# Nanobody substitutions against an HsdR N-terminal domain

The site poses a mixed chemical problem: aromatic and aliphatic side chains lie alongside lysines, a histidine and accessible backbone. A binder has to cover the nonpolar surface while accommodating those polar groups. The target is a type I restriction enzyme HsdR N-terminal domain-containing protein from Flammeovirgaceae, and the binder is a nanobody. All structures and binding effects here are computed estimates that await experimental confirmation.

Target sequence: MKLNLPPFDHKLQKREGKIYILDIIRKKYVLLFPEEWVRQHFIHFLLNEDYPKSLIQIEKGHQYNTLKRRTDLVAYSRNGKPFLLVECKAPHIKMNDAVLKQTMAYNQSYNAPFACVTNGVDHIFLSYNTTTKNYDRINQLPVFAKAL

Starting nanobody: QVQLQESGGGLVQPGGSLRLSCAASGFTVDKGTMGWFRQAPGKEREFVAASLSYIDFTNYADSVKGRFTISTDNAKNTVYLQMNSLNSGDTAVYYCAAQGEDGPFDDSADGYAYWGQGTQVTVSS

Backbone model:
Amino acid sequence: MKLNLPPFDHKLQKREGKIYILDIIRKKYVLLFPEEWVRQHFIHFLLNEDYPKSLIQIEKGHQYNTLKRRTDLVAYSRNGKPFLLVECKAPHIKMNDAVLKQTMAYNQSYNAPFACVTNGVDHIFLSYNTTTKNYDRINQLPVFAKAL
Amino acid sequence: QVQLQESGGGLVQPGGSLRLSCAASGFTVDKGTMGWFRQAPGKEREFVAASLSYIDFTNYADSVKGRFTISTDNAKNTVYLQMNSLNSGDTAVYYCAAQGEDGPFDDSADGYAYWGQGTQVTVSS
């Protein structure tokens, strides 16, 4: 299935009968499955949009947060605070209200001004409204130059 | 409920060709991983080929590279195995297999949740 994300020069390895893809954020080959294919494309999309590589982290089992993992990717601002939260889903997953509610709930602990939910084909970008304490839909990926 | 039905097996002479078909229902072939496995008498089921539709990638066992081709027809929800230059080592029951929607590629039978009943291919010497 063709994603609605820019292609990138991916590197694959076969190990023990499984396919792995190079993850330049985690600096290792990781097991390839449909959601991971979306995540790797979105990482390179962020890089193409001038998000700094060193400020992108993949959130799983992380040592700086005593809470359980809440989202797939975090892009941080230069001041060390969360800027954009990204939830990646496999391409066949429909972008419905349940998916959006999960992402919004996760972000309440991070206080990031922006969030995105993507299945690699459809992308929903959100901007947190501090007045309503809710997310508003926006038309595009936030520009990183606005972050400190 | 996922159902997979193979067809196209039969008796063929060495050097000949066959095309196997696997009609799927309850599973969309262009949104999942489809594979072909085979089992010769007295042997374990072995990987033949897989189509990873989400990365437009095919992978083959070394013993069949260059001779076999996996393909799909999305309109018919069917996966194919074109087998050329057949030899006696290719005699087996051939099985169509499908993974779950979020499953990784796997050349082990254990990685596949759904199986057809199989179709016999016999290459006569």

Numbering is sequential along each chain, with no antibody scheme applied. In the starting model, the nanobody's CDR1 touches target Met1, and CDR2 covers the target's Leu32, Phe33, Pro34 and Trp37. CDR3 reaches target His92, Leu31, Lys14 and the stretch from Gly17 to Ile19. Each step alters the incumbent, the best design so far, and is compared with it.

## Step 1: Ser53Gly + Tyr54Trp

Taken as a pair, Ser53Gly + Tyr54Trp is predicted to favor binding and becomes the incumbent. In CDR2, Gly53 keeps serine's backbone hydrogen bond to target Met1. Tyr54 lay against target Phe33, Pro34 and Trp37, and tryptophan extends that coverage to Leu32, although a backbone hydrogen bond to Trp37 drops out of this model. The larger ring plausibly suits this nonpolar patch, but the two contributions cannot be separated.

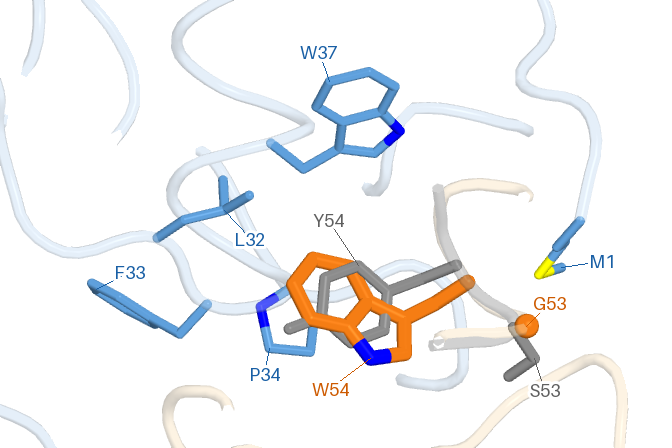
Ser53Gly + Tyr54Trp beside target Met1, Leu32, Phe33, Pro34 and Trp37, with old side chains gray, new ones orange and target residues blue. Dashes in these pictures mark polar contacts in a single prediction; the text follows the consensus of the predictions, so the two can differ.

## Step 2: Asp30Glu + Leu52Met

Carrying Asp30Glu + Leu52Met, the modelled complex appears about as stable as the incumbent, which stays. The longer Glu30 in CDR1 rests against target Met1, which aspartate only grazed. Met52 in CDR2 is as marginal to target Ile19 as leucine was. Both substitutions conserve the original chemistry, which may explain the lack of change.

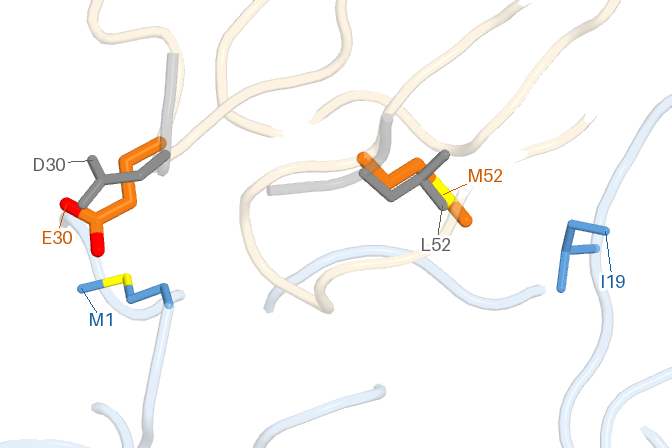
Asp30Glu + Leu52Met with target Met1 and Ile19.

## Step 3: Asp56Tyr + Asp102Phe

If the binder takes on Asp56Tyr + Asp102Phe, its predicted engagement is severely impaired, so neither is kept. Asp56 in CDR2 only brushed target Met1, while Asp102 in CDR3 lay against target His92 and hydrogen-bonded to it. The variant cannot be placed reliably, leaving no new contacts to interpret. Either ring might be too bulky for its position.

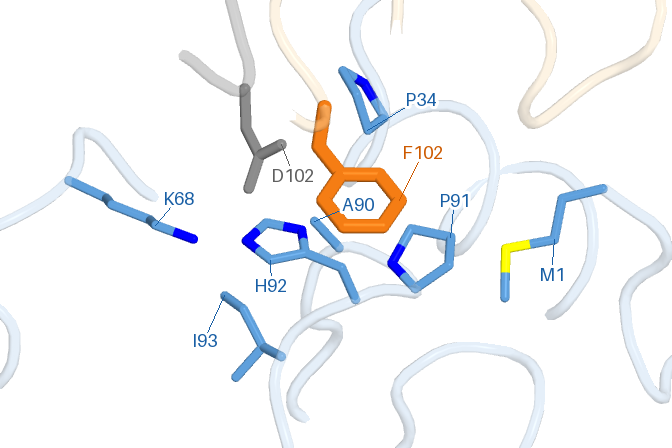
Asp102Phe laid onto the earlier design's pose, near target Met1, Pro34, Lys68 and Ala90 through Ile93.

## Step 4: Ile55Ala

Once Ile55Ala is made, the computed interaction is greatly strengthened, and this becomes the incumbent. The CDR2 residue contacts target Trp37 both before and after, so the visible changes lie elsewhere. Binder Asp30 now rests on target Met1 and hydrogen-bonds to its backbone, binder Phe57 trades target Ile19 for His10, and binder Pro104 leaves target Phe33. Removing the branched side chain may let the loops settle more comfortably.

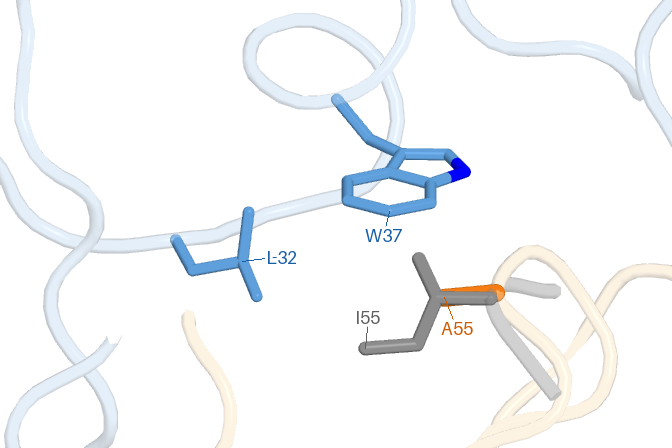
Ile55Ala beside target Leu32 and Trp37.

## Step 5: Glu101Pro + Asp107Glu

In our computational screen, Glu101Pro + Asp107Glu is predicted to strengthen binding, and both CDR3 substitutions carry forward. Glu101 had no persistent contact in the incumbent, whereas proline sits against target His92. Glu107 retains aspartate's packing and backbone hydrogen bond with target Gly17, and adds a salt bridge to Lys14 that the incumbent lacked. Glutamate's extra reach and proline's rigidity could both contribute.

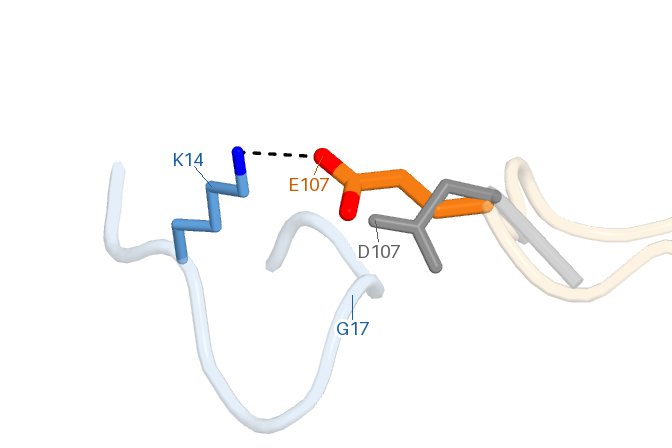
Asp107Glu with target Lys14 and Gly17.

## Step 6: Leu52Tyr

Taken on its own, Leu52Tyr is predicted to disfavor binding strongly and is dropped. Leucine skimmed target Ile19, but tyrosine finds no stable partner, and binder Asn59 loses its hydrogen bond to target Lys14. These small differences hardly explain so large an effect. Since methionine was tolerated in its pair, the rigid ring may be disturbing CDR2 itself.

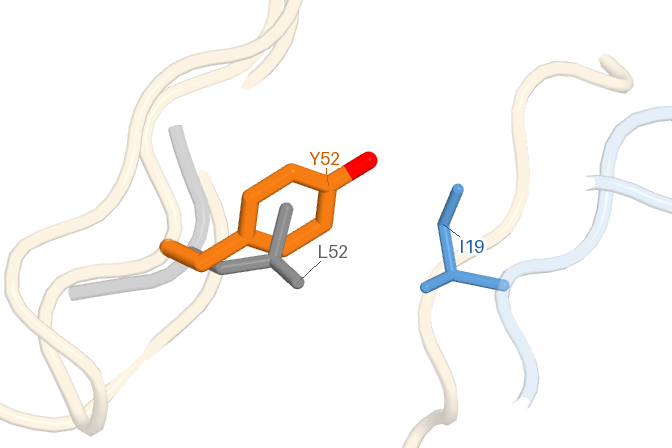
Leu52Tyr near target Ile19.

## Step 7: Gly53Ile + Ala55Trp

Carrying Gly53Ile + Ala55Trp, the modelled complex appears far less stable, and the incumbent stands. Trp55 spreads over target Leu32, Phe33, Pro34 and Trp37, where alanine met only Trp37. Binder Trp54 leaves Leu32 for target Met1 and Pro91, taking over the backbone hydrogen bond to Met1 that position 53 loses. Binder Lys31 loses target Met1 and His92. The added bulk seems to displace its neighbors, though either substitution could be responsible.

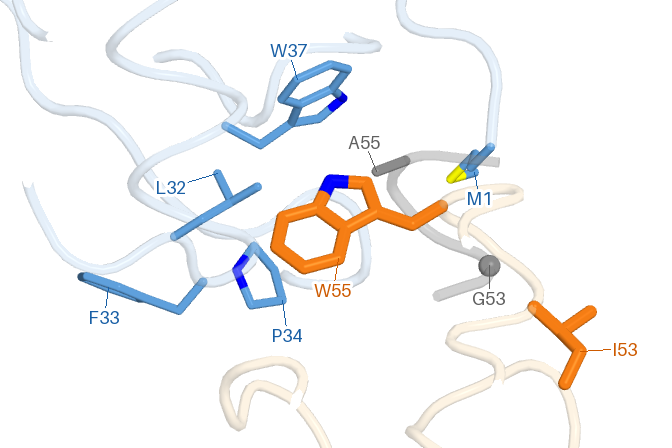
Gly53Ile + Ala55Trp with target Met1, Leu32, Phe33, Pro34 and Trp37.

## Step 8: Asp102Ala

If the binder takes on Asp102Ala, its predicted engagement is preserved, and the incumbent is unchanged. Alanine gives up the hydrogen bond to target His92 and only grazes Phe33, Pro34 and His92. That bond apparently contributes little overall, perhaps because it barely repays the cost of stripping water from a carboxylate.

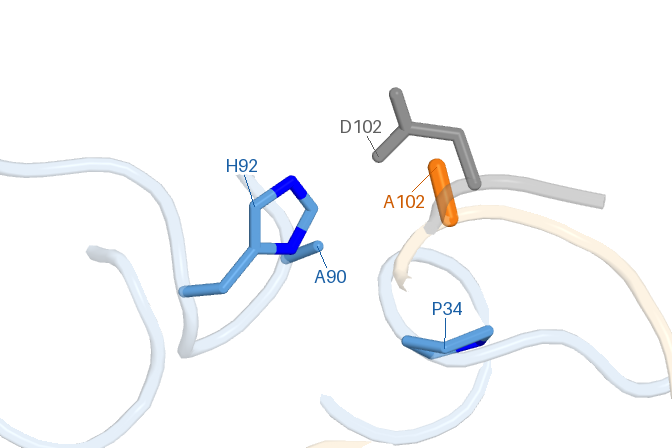
Asp102Ala near target Pro34, Ala90 and His92.

## Step 9: Lys31Thr + Gly103Ala

Once Lys31Thr + Gly103Ala is made, the computed interaction is strengthened, giving a new incumbent. Thr31 in CDR1 keeps lysine's contacts with target Met1 and His92 and adds Pro91. Ala103 in CDR3, like glycine, only brushes target Phe33 and Pro34. Nearby, binder Asp102 gains packing against His92 and binder Pro104 against Phe33, while Asn59 loses its bond to target Lys14. A compact threonine may fit better, or alanine may steady the loop.

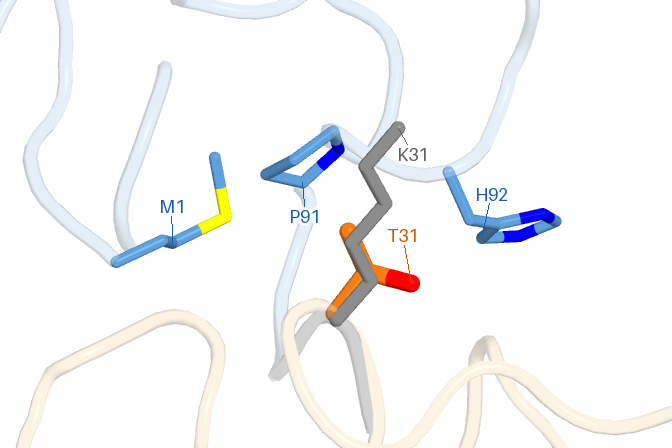
Lys31Thr with target Met1, Pro91 and His92.

## Step 10: Phe105Leu

In our computational screen, Phe105Leu is predicted to weaken binding sharply and is discarded. Both side chains contact target Ile19, but with leucine this CDR3 residue loses its backbone hydrogen bond to target Leu32. Hydrophobicity alone seems insufficient: the broad, flat ring may fill the space better and help position the loop.

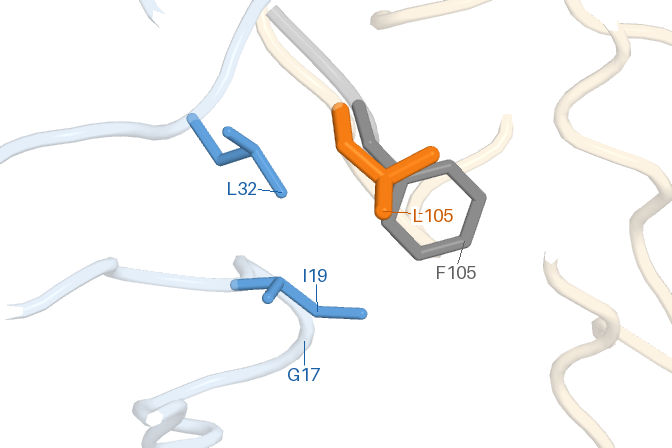
Phe105Leu among target Gly17, Ile19 and Leu32.

## Step 11: Asp102Glu

Taken on its own, Asp102Glu appears binding-neutral in the prediction, so aspartate remains. Glutamate still lies against target His92, but loses the hydrogen bond and brings its negative charge near target Glu35. Neither change carries an evident net cost, in keeping with the tolerance for alanine here.

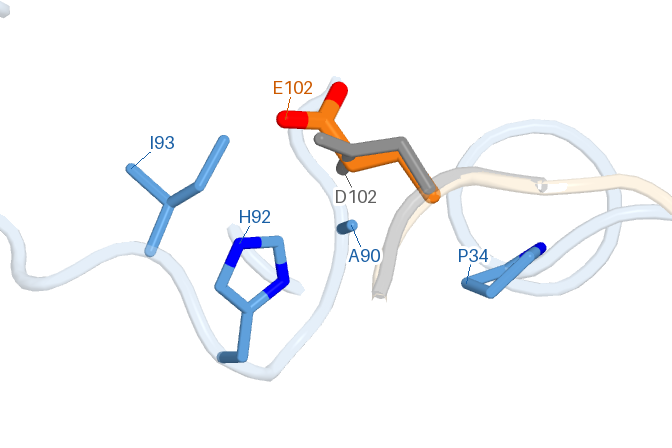
Asp102Glu near target Pro34, Ala90, His92 and Ile93.

## Step 12: Asp102Trp + Ala103Met

Carrying Asp102Trp + Ala103Met, the modelled complex appears much less stable, and neither is retained. Trp102 replaces the hydrogen bond to target His92 with packing across Met1, Pro34, Pro91 and His92. Met103 loses even alanine's light contact with target Phe33 and Pro34, while binder Thr31 leaves Pro91 and binder Asp106 loses packing against target Lys18. Crowding at 102 would fit both this result and step 3, but neither isolates the aromatic residue.

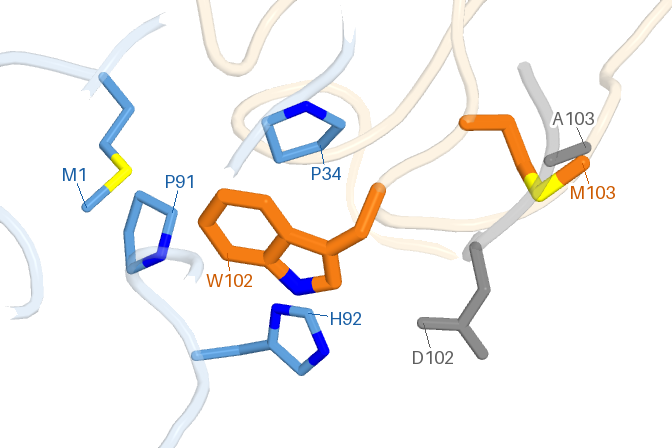
Asp102Trp + Ala103Met, with the old binder laid onto the new pose, beside target Met1, Pro34, Pro91 and His92.

## Step 13: Pro104Gly

If the binder takes on Pro104Gly, its predicted engagement is preserved, and the incumbent holds. Proline rested on target Leu31 and Phe33, whereas glycine only skims Leu32, Phe33 and Pro34. Binder Phe105 loses its backbone bond to Leu32 but gains target Gly17 and Lys18, and Asn59 regains its bond to target Lys14. A more flexible CDR3 may compensate by shifting. Losing the Leu32 bond is therefore unlikely to explain step 10 by itself.

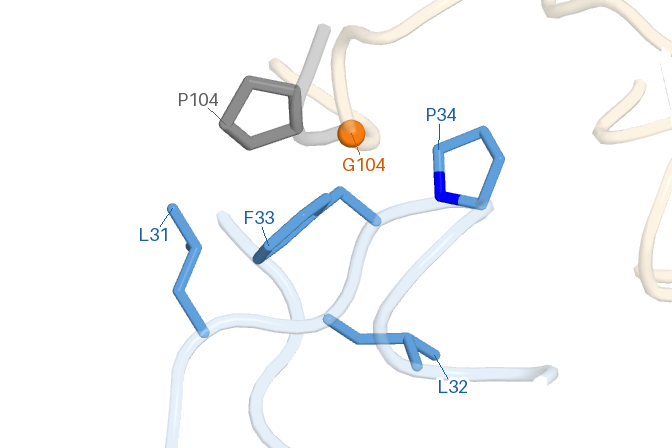
Pro104Gly beside target Leu31, Leu32, Phe33 and Pro34.

## Step 14: Gly53Met + Glu107Ala

Once Gly53Met + Glu107Ala is made, the computed interaction is undermined, and the pair is set aside. Both positions keep their backbone hydrogen bonds, to target Met1 and Gly17 respectively, but Ala107 cannot form the salt bridge to target Lys14. Binder Asp30 also loses Met1, and Thr31 loses target Pro91. The missing charge, methionine's bulk or both could account for the decline.

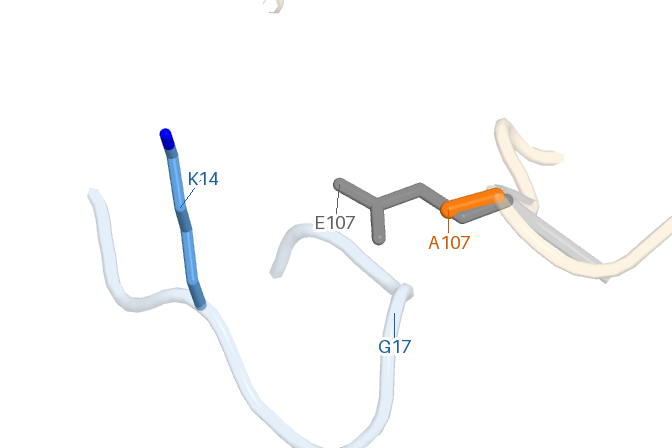
Glu107Ala with target Lys14 and Gly17.

## Step 15: Asp56Ser

In our computational screen, Asp56Ser is predicted to leave binding essentially unchanged and is not adopted. Serine hydrogen-bonds to the backbone of target Met1, which aspartate only brushed. The new bond may simply replace one to water.

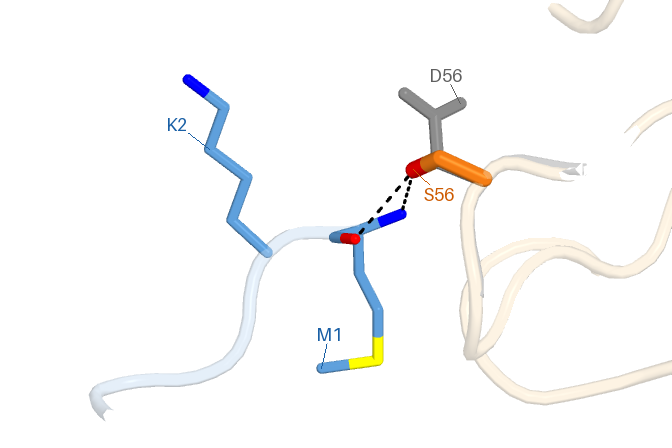
Asp56Ser near target Met1 and Lys2.

## The resulting design

The best design is the incumbent from step 9, carrying Lys31Thr + Ser53Gly + Tyr54Trp + Ile55Ala + Glu101Pro + Gly103Ala + Asp107Glu. It is predicted to bind far better than the starting nanobody, with a confidently modelled interface.

Final nanobody: QVQLQESGGGLVQPGGSLRLSCAASGFTVDTGTMGWFRQAPGKEREFVAASLGWADFTNYADSVKGRFTISTDNAKNTVYLQMNSLNSGDTAVYYCAAQGPDAPFDESADGYAYWGQGTQVTVSS

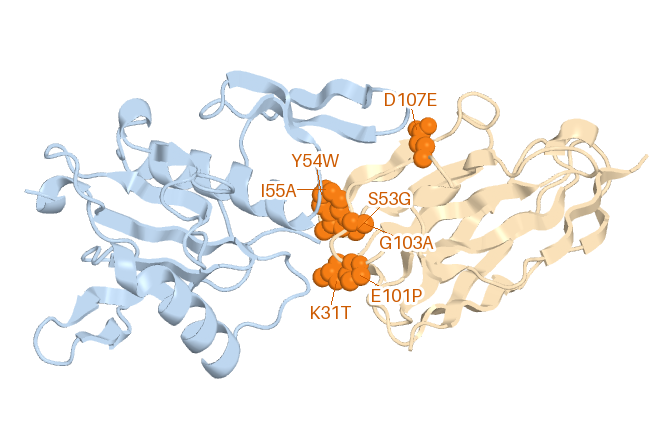
The whole final complex, with the target pale blue, the binder pale orange and side chains that differ from the start as orange spheres.

## What this target wants from a binder

The predictions favor large aromatic side chains at two binder positions. Trp54 covers the target's Leu32, Phe33, Pro34 and Trp37, and Phe105 meets target Ile19, where leucine is a poor replacement. Binder Phe57 adds contact with target His10, Leu12 and Trp37, though it is never varied. Small neighbors are favored beside Trp54, most clearly Ala55, while support for Gly53 comes only from paired substitutions.

Around target Met1, Pro91 and His92, the favored design uses the compact Asp30, Thr31 and Pro101. Acidic side chains face the target's lysines, with Asp106 paired to Lys18 and Glu107 to Lys14. Backbone hydrogen bonds link binder positions 53, 105 and 107 to target Met1, Leu32 and Gly17, respectively.

There is some latitude, since serine at 56, alanine or glutamate at 102 and glycine at 104 are each predicted to be neutral. The predictions argue against tyrosine at 52 and, on paired evidence, against bulky residues at 53 and 55 or aromatic rings at 102. At this site, a side chain that touches more of the target can still accompany weaker predicted binding when its neighbors lose their places.